The surface covered by this antibody Fv combines a hydrophobic patch, where a helix meets a strand, with a stretch rich in arginine and lysine. It belongs to a type II toxin-antitoxin system toxin of the RelE/ParE family, from Bacteroidota. All structures and binding outcomes here are computed, and none has been measured.

Target sequence: MFFKRIDKAILSLEEEPRPIGCIKLKSSSNLYRIRVGAYRIVYLINDTLRSVDLRLVEHRKQAYNRK

Starting Fv: VH: QVQLVESGGGVVQPGRSLRLSCAASGFTFSEYDMHWVRQAPGKGLEWVALIEYDGRKKYYADSVKGRFTISRDNSKNTVYLQVNTLRAEDTALYYCARELFLEFSSSGNILDYWGQGTLVTVSS VL: QSVLTQPPSVSAAPGQMVTISCSGSSSDLEGNGVSWYQHLPGTAPKLLIYDNNRRASGIPDRFSGSKSGTSVTLGITGLQTGDEADYYCGTTEDSSDSPVFGGGTKLTVL

The two are predicted to dock like this:
């Protein structure tokens, strides 16, 4: 169930790479971040190729259990 | 319509325990992460705990870690908070809240529906 | 001692406008969206604004949110006596991915 939500979100980024809720990261010109539920997704947008390159998919940290 | 109804609060002595319940209706409960947030008398809102939609991951504020346990029963549309080793500073109105799911969000942890709260008073 | 700081109170007359500020660390406020909650005592808290400037369903457009860098505000225009409440900003603390709230602002409509 949860992976379906992430997969759906990733596919929709290919159609709309700058959806509401995206944040352009300060240190880069085309690196962006969004959140889908408990996940952070960091990705590059190539406007010329109209493509999205996923750099990081990270789940919410579990505060009690760090390892 | 979305409804969240908390229960199980009461007056207890320090060191005792209570189990709080939150009955949910009007939405597909098993698809939503759920939170507990409390408000001490004269104070602001303080996040307490959250449990993910499937019950597998649980997260706690440092102030309650090791003493409180969040759980859920998706077959009963209910989230629970077991509050153990209660202290005077745990006196508060305890709210249950649903986390809004967005396909895209800049934050997460957006609480779109809350209950009316259940009062826990820890008194000698 | 809140991760997010708000003024403890603001006041204005009916029909006027107020703003409520919310401040905190750059990593929290530039990296994560901000929500605003209204809490009338004796009722459930209510989501007003999420992702900095998006109104929740049913929230009139006299409530607005903005974020520019770490400068975060809730604006309320056309104040009504029914707007008298406590207002909280909230976000995700970047280091823990946990929710955090401001200390709250009591709005008095005189």
């Amino acid at each position: 169930m949860f992976f379906k939500r992430i997969d759906k979100a990733i596919l929709s980024l290919e159609e709309e790479p700058r959806p509401i809720g995206c944040i352009k990261l300060k240190s880069s010109s085309n690196l962006y971040r969004i959140r889908v539920g408990a996940y952070r997704i960091v990705y590059l947008i190539n406007d010329t190729l109209r493509s999205v390159d996923l750099r990081l998919v990270e789940h919410r940290k579990q505060a009690y259990n760090r390892k | 319509q979305v409804q969240l109804v908390e229960s199980g609060g009461g007056v207890v002595q320090p060191g005792r325990s209570l189990r709080l319940s939150c009955a949910a209706s009007g939405f597909t409960f098993s698809e939503y992460d759920m939170h507990w947030v409390r408000q001490a008398p004269g104070k602001g809102l303080e996040w307490v705990a959250l449990i993910e939609y499937d019950g597998r991951k649980k997260y706690y504020a440092d102030s309650v870690k090791g003493r409180f346990t969040i759980s859920r029963d998706n077959s009963k549309n209910t989230v629970y908070l077991q509050v153990n080793t209660l202290r005077a500073e745990d006196t508060a109105l305890y709210y249950c809240a649903r986390e809004l799911f967005l396909e895209f969000s800049s934050s997460g942890n957006i609480l779109d529906y809350w209950g009316q709260g259940t009062l826990v008073t820890v008194s000698s | 001692q809140s991760v997010l700081t708000q003024p403890p109170s603001v006041s204005a007359a009916p029909g006027q406008m107020v703003t409520i500020s919310c401040s905190g660390s750059s990593s929290d406020l530039e990296g994560n969206g901000v929500s605003w909650y209204q809490h009338l005592p004796g009722t459930a808290p209510k989501l007003l604004i999420y992702d900095n400037n998006r109104r929740a369903s049913g929230i009139p457009d006299r409530f607005s949110g903005s974020k520019s860098g770490t400068s975060v505000t809730l604006g309320i225009t056309g104040l009504q006596t029914g707007d008298e409440a406590d207002y909280y900003c909230g976000t995700t603390e970047d280091s823990s991915d946990s929710p955090v709230f401001g200390g709250g602002t009591k709005l008095t409509v005189l």

Binder residues carry HC (heavy chain) or LC (light chain), and residues without a prefix belong to the target. Numbering runs sequentially along each chain. At the start, CDR-H3 lies along the strand bearing Arg35, with HC Phe104 on the hydrophobic patch. Acidic heavy-chain residues surround Arg60, while acidic light-chain residues meet Arg33, Arg35 and Arg40. Each variant is made from, and compared with, the baseline, meaning the best design so far.

What does HC Leu102→Trp / LC Asn32→Tyr do?

Prediction: It binds more weakly. HC Leu102 in CDR-H3 only grazed Val36 and Gly37, and LC Asn32 in CDR-L1 hydrogen-bonded to Arg35. The larger rings may crowd this strand, but the variant cannot be placed reliably, so its contacts are unknown.

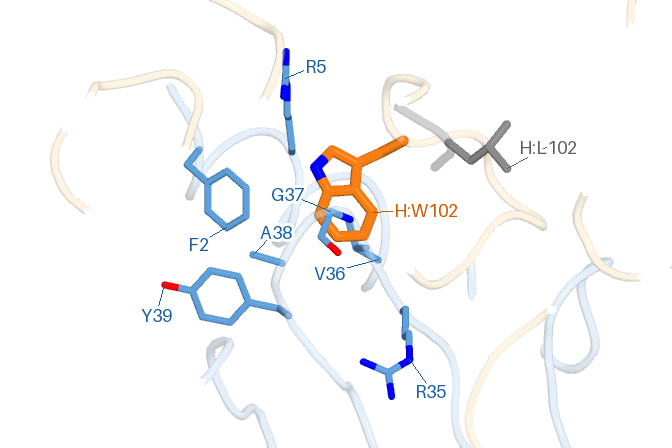
HC Leu102→Trp is overlaid on the earlier pose near Val36 and Gly37, with the old side chain gray, the new one orange and target residues blue. Dashes in these pictures mark polar contacts in a single prediction; some don't hold up in repeat predictions, and the text doesn't count them.

How does HC Phe104→Asn / LC Arg54→Glu / LC Asp94→Gly fare?

Prediction: Binding weakens, and no dependable pose emerges. HC Phe104 covered Ala9, Ser12, Leu13, Pro19, Ile34 and Val36, a mostly nonpolar surface ill suited to asparagine. LC Arg54 in CDR-L2 rested on Ile20, and LC Asp94 in CDR-L3 formed a salt bridge with Arg33. Any of the three mutations could be responsible.

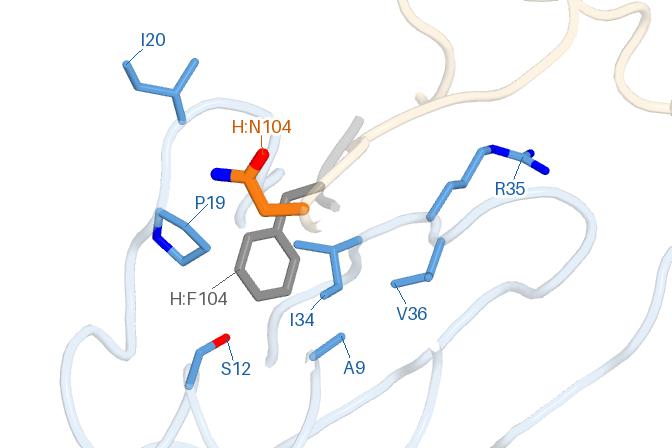
HC Phe104→Asn is overlaid on the earlier pose beside Ala9, Pro19, Ile34 and Val36.

What follows from HC Glu103→Val / LC Thr92→Asn?

Prediction: This variant binds more tightly and becomes the baseline. HC Glu103 touched Ala9 and hydrogen-bonded to Ser12, whereas valine merely brushes Ala9, Arg35 and Val36. LC residue 92 skims Arg35 before and after, and HC Phe101 loses contact with Val36. These contacts do not explain the gain.

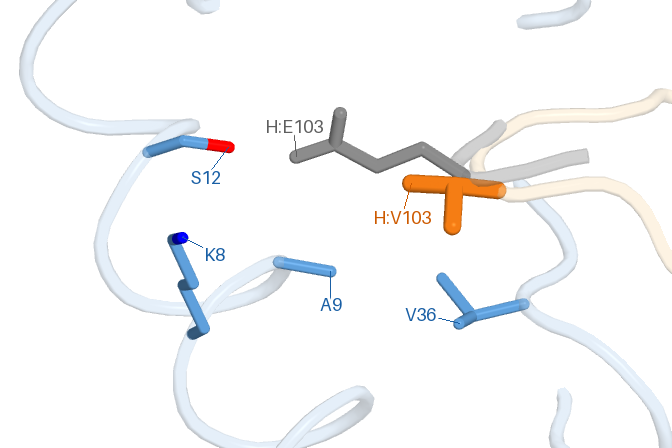
HC Glu103→Val is shown with Ala9, Ser12 and Val36.

What is the effect of HC Phe104→Leu / LC Ser98→Arg?

Prediction: Binding is about the same, so the baseline stays. Leucine keeps most of the hydrophobic patch, giving up Val36 and adding a backbone hydrogen bond with Arg35. LC residue 98 trades a hydrogen bond to Lys61 for contact with Tyr64, which HC Trp47 and HC Tyr59 now also reach. Gains and losses may cancel.

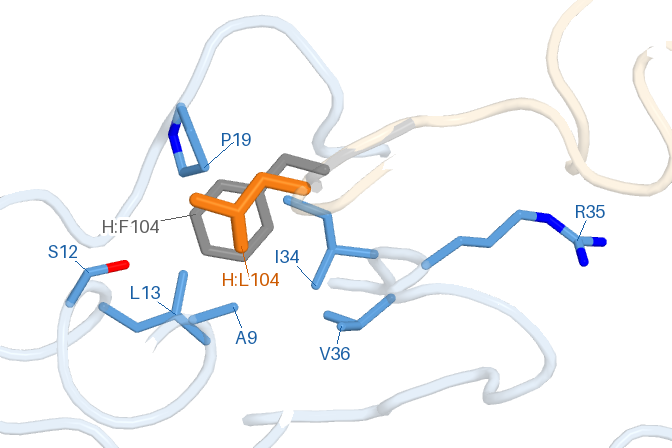
HC Phe104→Leu is shown with Ala9, Leu13, Pro19, Ile34 and Val36.

How does HC Leu102→Gln / LC Asn32→Glu compare?

Prediction: The pair binds more weakly, with its position on the target uncertain. In the baseline, HC Leu102 makes a backbone hydrogen bond with Gly37, and LC Asn32 bonds to Arg35. Glutamate might seem a natural partner for arginine, but its extra length or charge may fit poorly here. The HC mutation could equally be the cause.

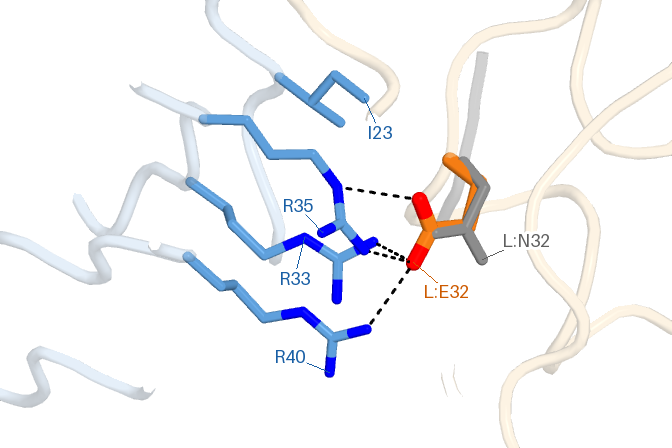
LC Asn32→Glu is shown near Arg33, Arg35 and Arg40.

What happens with HC Glu52→Lys / LC Asp51→Glu?

Prediction: Binding is far weaker, and the complex has no trustworthy arrangement. HC Glu52 in CDR-H2 hydrogen-bonded to His59 and formed a salt bridge with Arg60, so lysine brings a positive charge to an already positive site. That seems a likelier cause than lengthening LC Asp51, which only grazed Gly21.

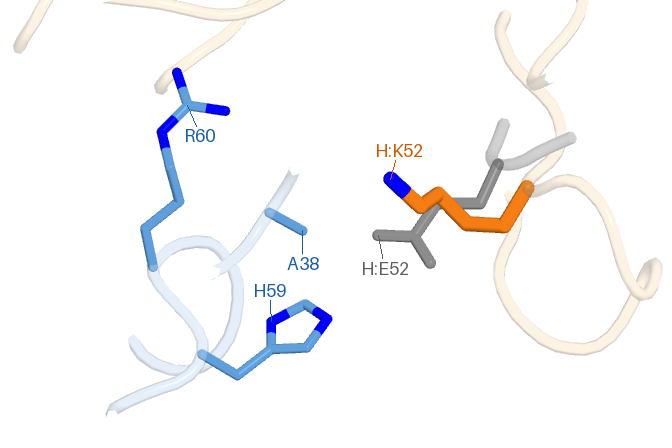
HC Glu52→Lys is shown beside His59 and Arg60.

Where does HC Phe104→Leu / HC Ser106→Arg lead?

Prediction: It binds far more weakly and cannot be positioned with confidence. HC Ser106 lay against Gly21 and Ile23, sharing a backbone hydrogen bond with Gly21. Since HC Leu104 was tolerated on this baseline with a different partner, suspicion falls on the arginine, a long cation in a close-fitting spot near Arg35.

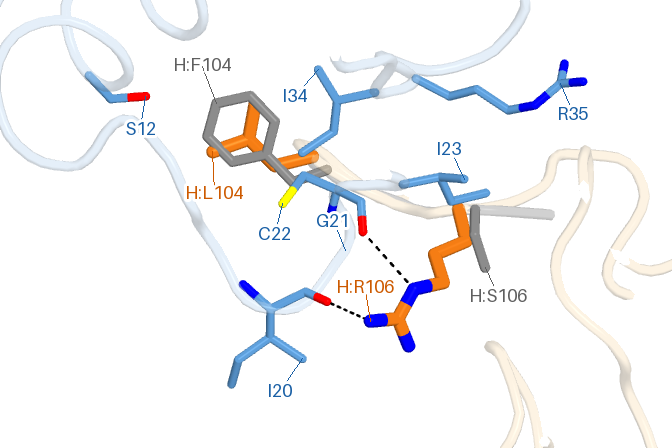
HC Phe104→Leu / HC Ser106→Arg is shown with Gly21, Ile23, Ile34 and Arg35.

What comes of HC Lys57→Asp / HC Phe101→Tyr / HC Val103→Glu?

Prediction: This variant binds far more tightly and is the new baseline. HC residue 57 in CDR-H2 exchanges its contacts with His59 for a salt bridge to Lys61, a sensible charge match. HC Phe101 lay against Phe2, Arg5 and Gly37, while tyrosine hydrogen-bonds to Arg5. The restored HC Glu103, like the valine, makes only glancing contact.

HC Tyr59, HC Tyr60 and HC Lys65 also engage Tyr64, although the interface loses the hydrogen bonds from HC Glu52 to His59 and HC Leu102 to Gly37, and HC Phe104 leaves Leu13. No single mutation can be credited.

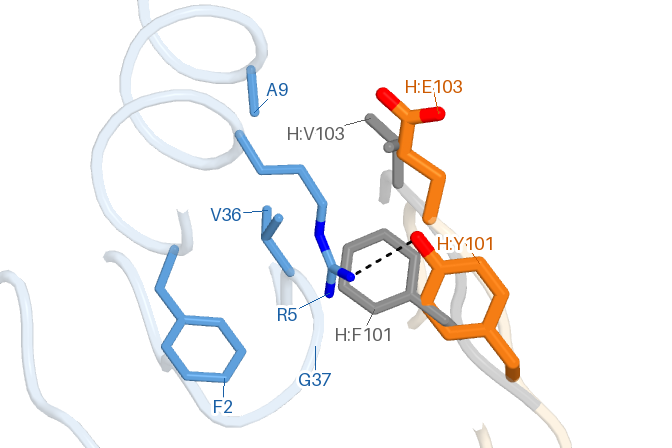
HC Phe101→Tyr / HC Val103→Glu is shown with Phe2, Arg5, Val36 and Gly37.

What does HC Tyr59→His / HC Asn109→Gly do?

Prediction: Weaker binding results. Histidine touches Arg60, Lys61 and Tyr64 just as tyrosine did, and glycine gives up only a faint contact with Arg60. Elsewhere LC Asp97 gains contact with Arg60, but HC Ser106 and LC Asn32 lose hydrogen bonds to Arg35, and LC Ser95 loses one to Arg66. The cost may come from a shift across the interface.

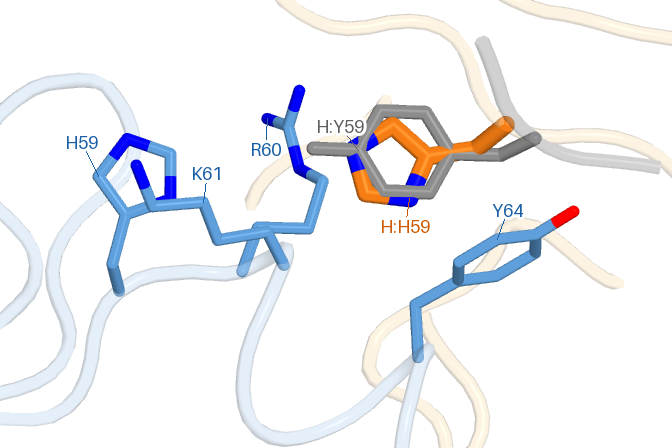
HC Tyr59→His is shown with Arg60, Lys61 and Tyr64.

How does HC Phe104→Leu / LC Gly31→Ser fare?

Prediction: It binds more weakly. Phenylalanine touched Ala9, Ile34 and Val36, while leucine reaches Pro19 and Ile34. LC Ser31 keeps glycine's backbone hydrogen bond to Arg33, but HC Tyr101 loses its bond to Arg5. Leucine may cover the patch less well in this setting, though its earlier neutral showing suggests that context matters.

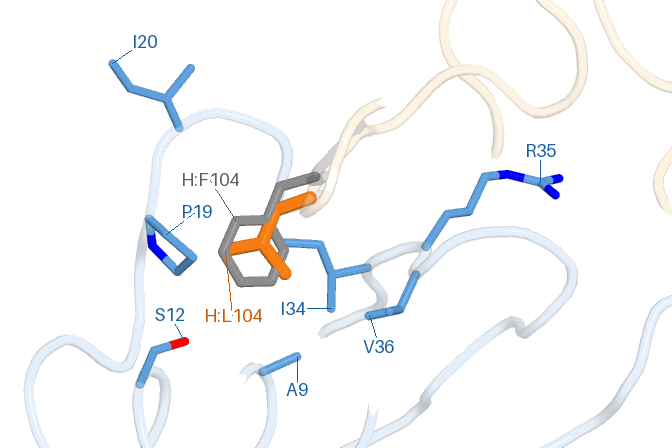
HC Phe104→Leu is shown with Ala9, Pro19, Ile34 and Val36.

What is the effect of HC Ser105→Thr / LC Gly31→Leu?

Prediction: Binding tightens, and both mutations join the baseline. Each position keeps its backbone hydrogen bond, HC 105 with Arg35 and LC 31 with Arg33. HC Phe104 regains Leu13, while HC Tyr101 loses its hydrogen bond to Arg5. Threonine favors extended backbones and leucine is less flexible than glycine, so either may steady its loop.

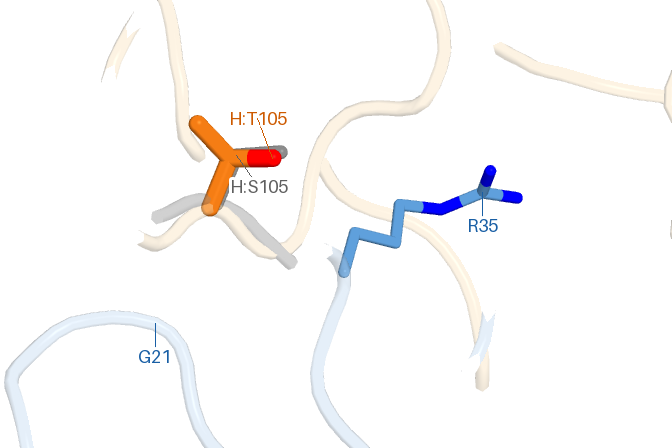
HC Ser105→Thr is shown with Gly21 and Arg35.

What happens with LC Arg54→Asn / LC Asn92→Ser?

Prediction: The Fv binds far more weakly. Both shorter side chains lose the target, LC 54 leaving Ile20 and LC 92 its light touch on Arg35. HC Asn109 and LC Asp97 gain bonds to Arg60, but HC Glu52 loses its salt bridge there, HC Ser106 its bond to Arg35, and HC Tyr101 its contact with Gly37. The long arginine may help seat the Fv against the Ile20 loop.

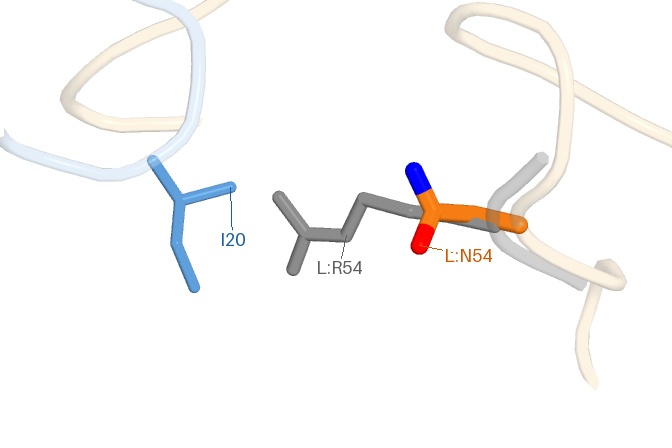
LC Arg54→Asn is shown beside Ile20.

How does HC Tyr101→Phe / LC Ser96→Tyr compare?

Prediction: Binding is essentially unchanged, and the baseline is kept. Either ring at HC 101 rests on Arg5 and Gly37, suggesting that the hydroxyl is dispensable. LC Ser96 skimmed Ala63 and Tyr64, whereas tyrosine lies against Arg66 and Lys67. New bonds from HC Asp62 to Lys67 and HC Leu102 to Gly37 may be offset by the lost salt bridge between LC Asp97 and Arg40.

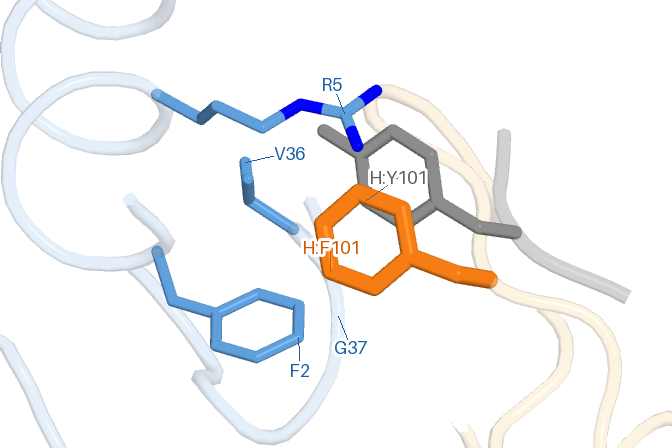
HC Tyr101→Phe is shown with Arg5 and Gly37.

What follows from HC Thr105→Ser / LC Asp94→Arg?

Prediction: Binding becomes far weaker. Serine preserves the backbone bond with Arg35, but LC Arg94 makes no lasting contact where aspartate formed salt bridges with Arg33 and Arg40. Hydrogen bonds from HC Tyr59 to Lys61 and HC Ser106 to Arg35 also disappear. Earlier baselines carried HC Ser105, so the charge reversal is probably the main cost.

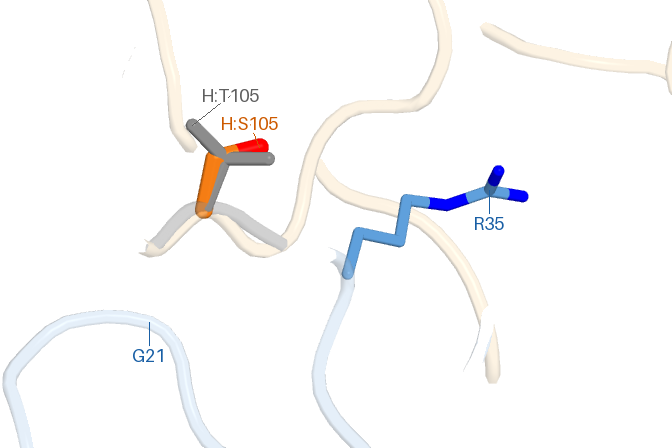
HC Thr105→Ser is shown with Gly21 and Arg35.

Where does HC Tyr101→Arg / HC Ser106→Trp / HC Ser107→Thr lead?

Prediction: This variant binds far more weakly. HC Arg101 replaces the ring on Arg5 and Gly37 with a like charge next to Arg5. HC Trp106 still meets Gly21 and Ile23 but lacks serine's backbone bond to Arg35, which HC 107 only brushes in either form. Contacts from HC Phe104 to Leu13, LC Asn32 to Arg35 and LC Asp97 to Arg40 go too. Repulsion and crowding are both plausible.

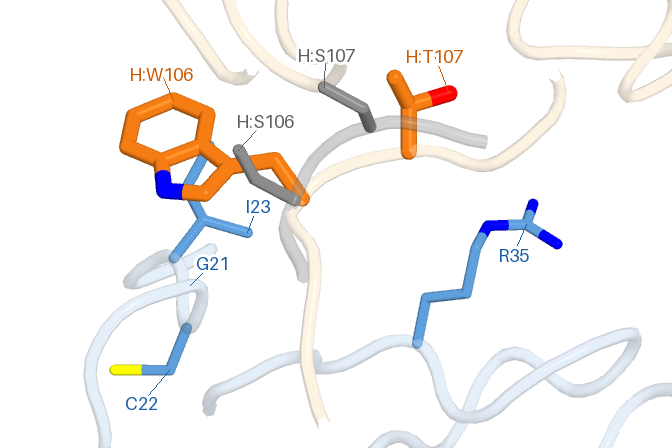
HC Ser106→Trp / HC Ser107→Thr is shown with Gly21, Ile23 and Arg35.

What comes of HC Arg56→Ser / LC Asn32→Asp?

Prediction: Binding is far weaker, even though LC Asp32 turns asparagine's hydrogen bonds with Arg33 and Arg35 into salt bridges. HC 56 has no persistent target contact in either form, and HC Tyr101 slips off Gly37. The contacts do not account for so large a drop, and extra salt bridges are no guarantee of tighter predicted binding.

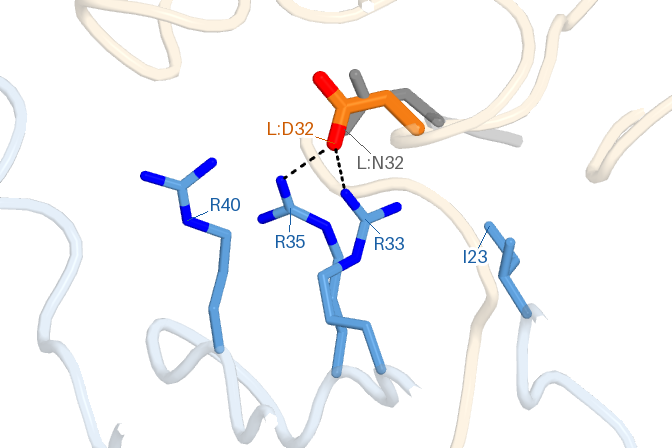
LC Asn32→Asp is shown with Arg33, Arg35 and Arg40.

The best design overall differs from the start by HC Lys57→Asp / HC Phe101→Tyr / HC Ser105→Thr / LC Gly31→Leu / LC Thr92→Asn, with HC 103 back at glutamate. It is predicted to bind far more tightly than the starting Fv, and confidence in its modelled interface is moderate.

Final Fv: VH: QVQLVESGGGVVQPGRSLRLSCAASGFTFSEYDMHWVRQAPGKGLEWVALIEYDGRDKYYADSVKGRFTISRDNSKNTVYLQVNTLRAEDTALYYCARELYLEFTSSGNILDYWGQGTLVTVSS VL: QSVLTQPPSVSAAPGQMVTISCSGSSSDLELNGVSWYQHLPGTAPKLLIYDNNRRASGIPDRFSGSKSGTSVTLGITGLQTGDEADYYCGTNEDSSDSPVFGGGTKLTVL

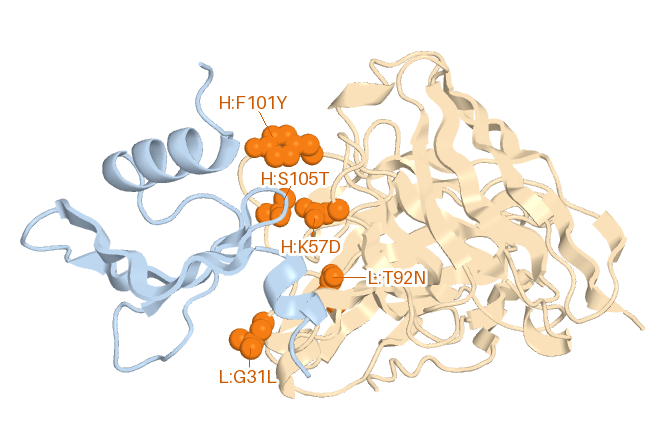
The whole final complex shows the target in pale blue, the binder in pale orange and the side chains that differ from the start as orange spheres.

The predictions favor a binder that meets this target's positive charges with well-placed acids: HC Asp33, HC Glu52 and HC Glu99 around Arg60, and LC Asp94 and LC Asp97 among Arg33, Arg35 and Arg40. HC Asp57 sits against Lys61, beside HC Tyr59, which also reaches Tyr64. In CDR-H3 they favor phenylalanine at HC 104 on the hydrophobic patch, an aromatic ring at HC 101 against Arg5, threonine at HC 105 pairing through its backbone with Arg35, and a small serine at HC 106. On the light chain they favor Leu31 and neutral Asn32 by Arg33, and Arg54 reaching Ile20.

Because mutations came in groups, the cautions are inferences. The predictions argue against positive charge at HC 52, HC 101 or LC 94, bulk at HC 106, a polar residue at HC 104, and an acid or large ring at LC 32.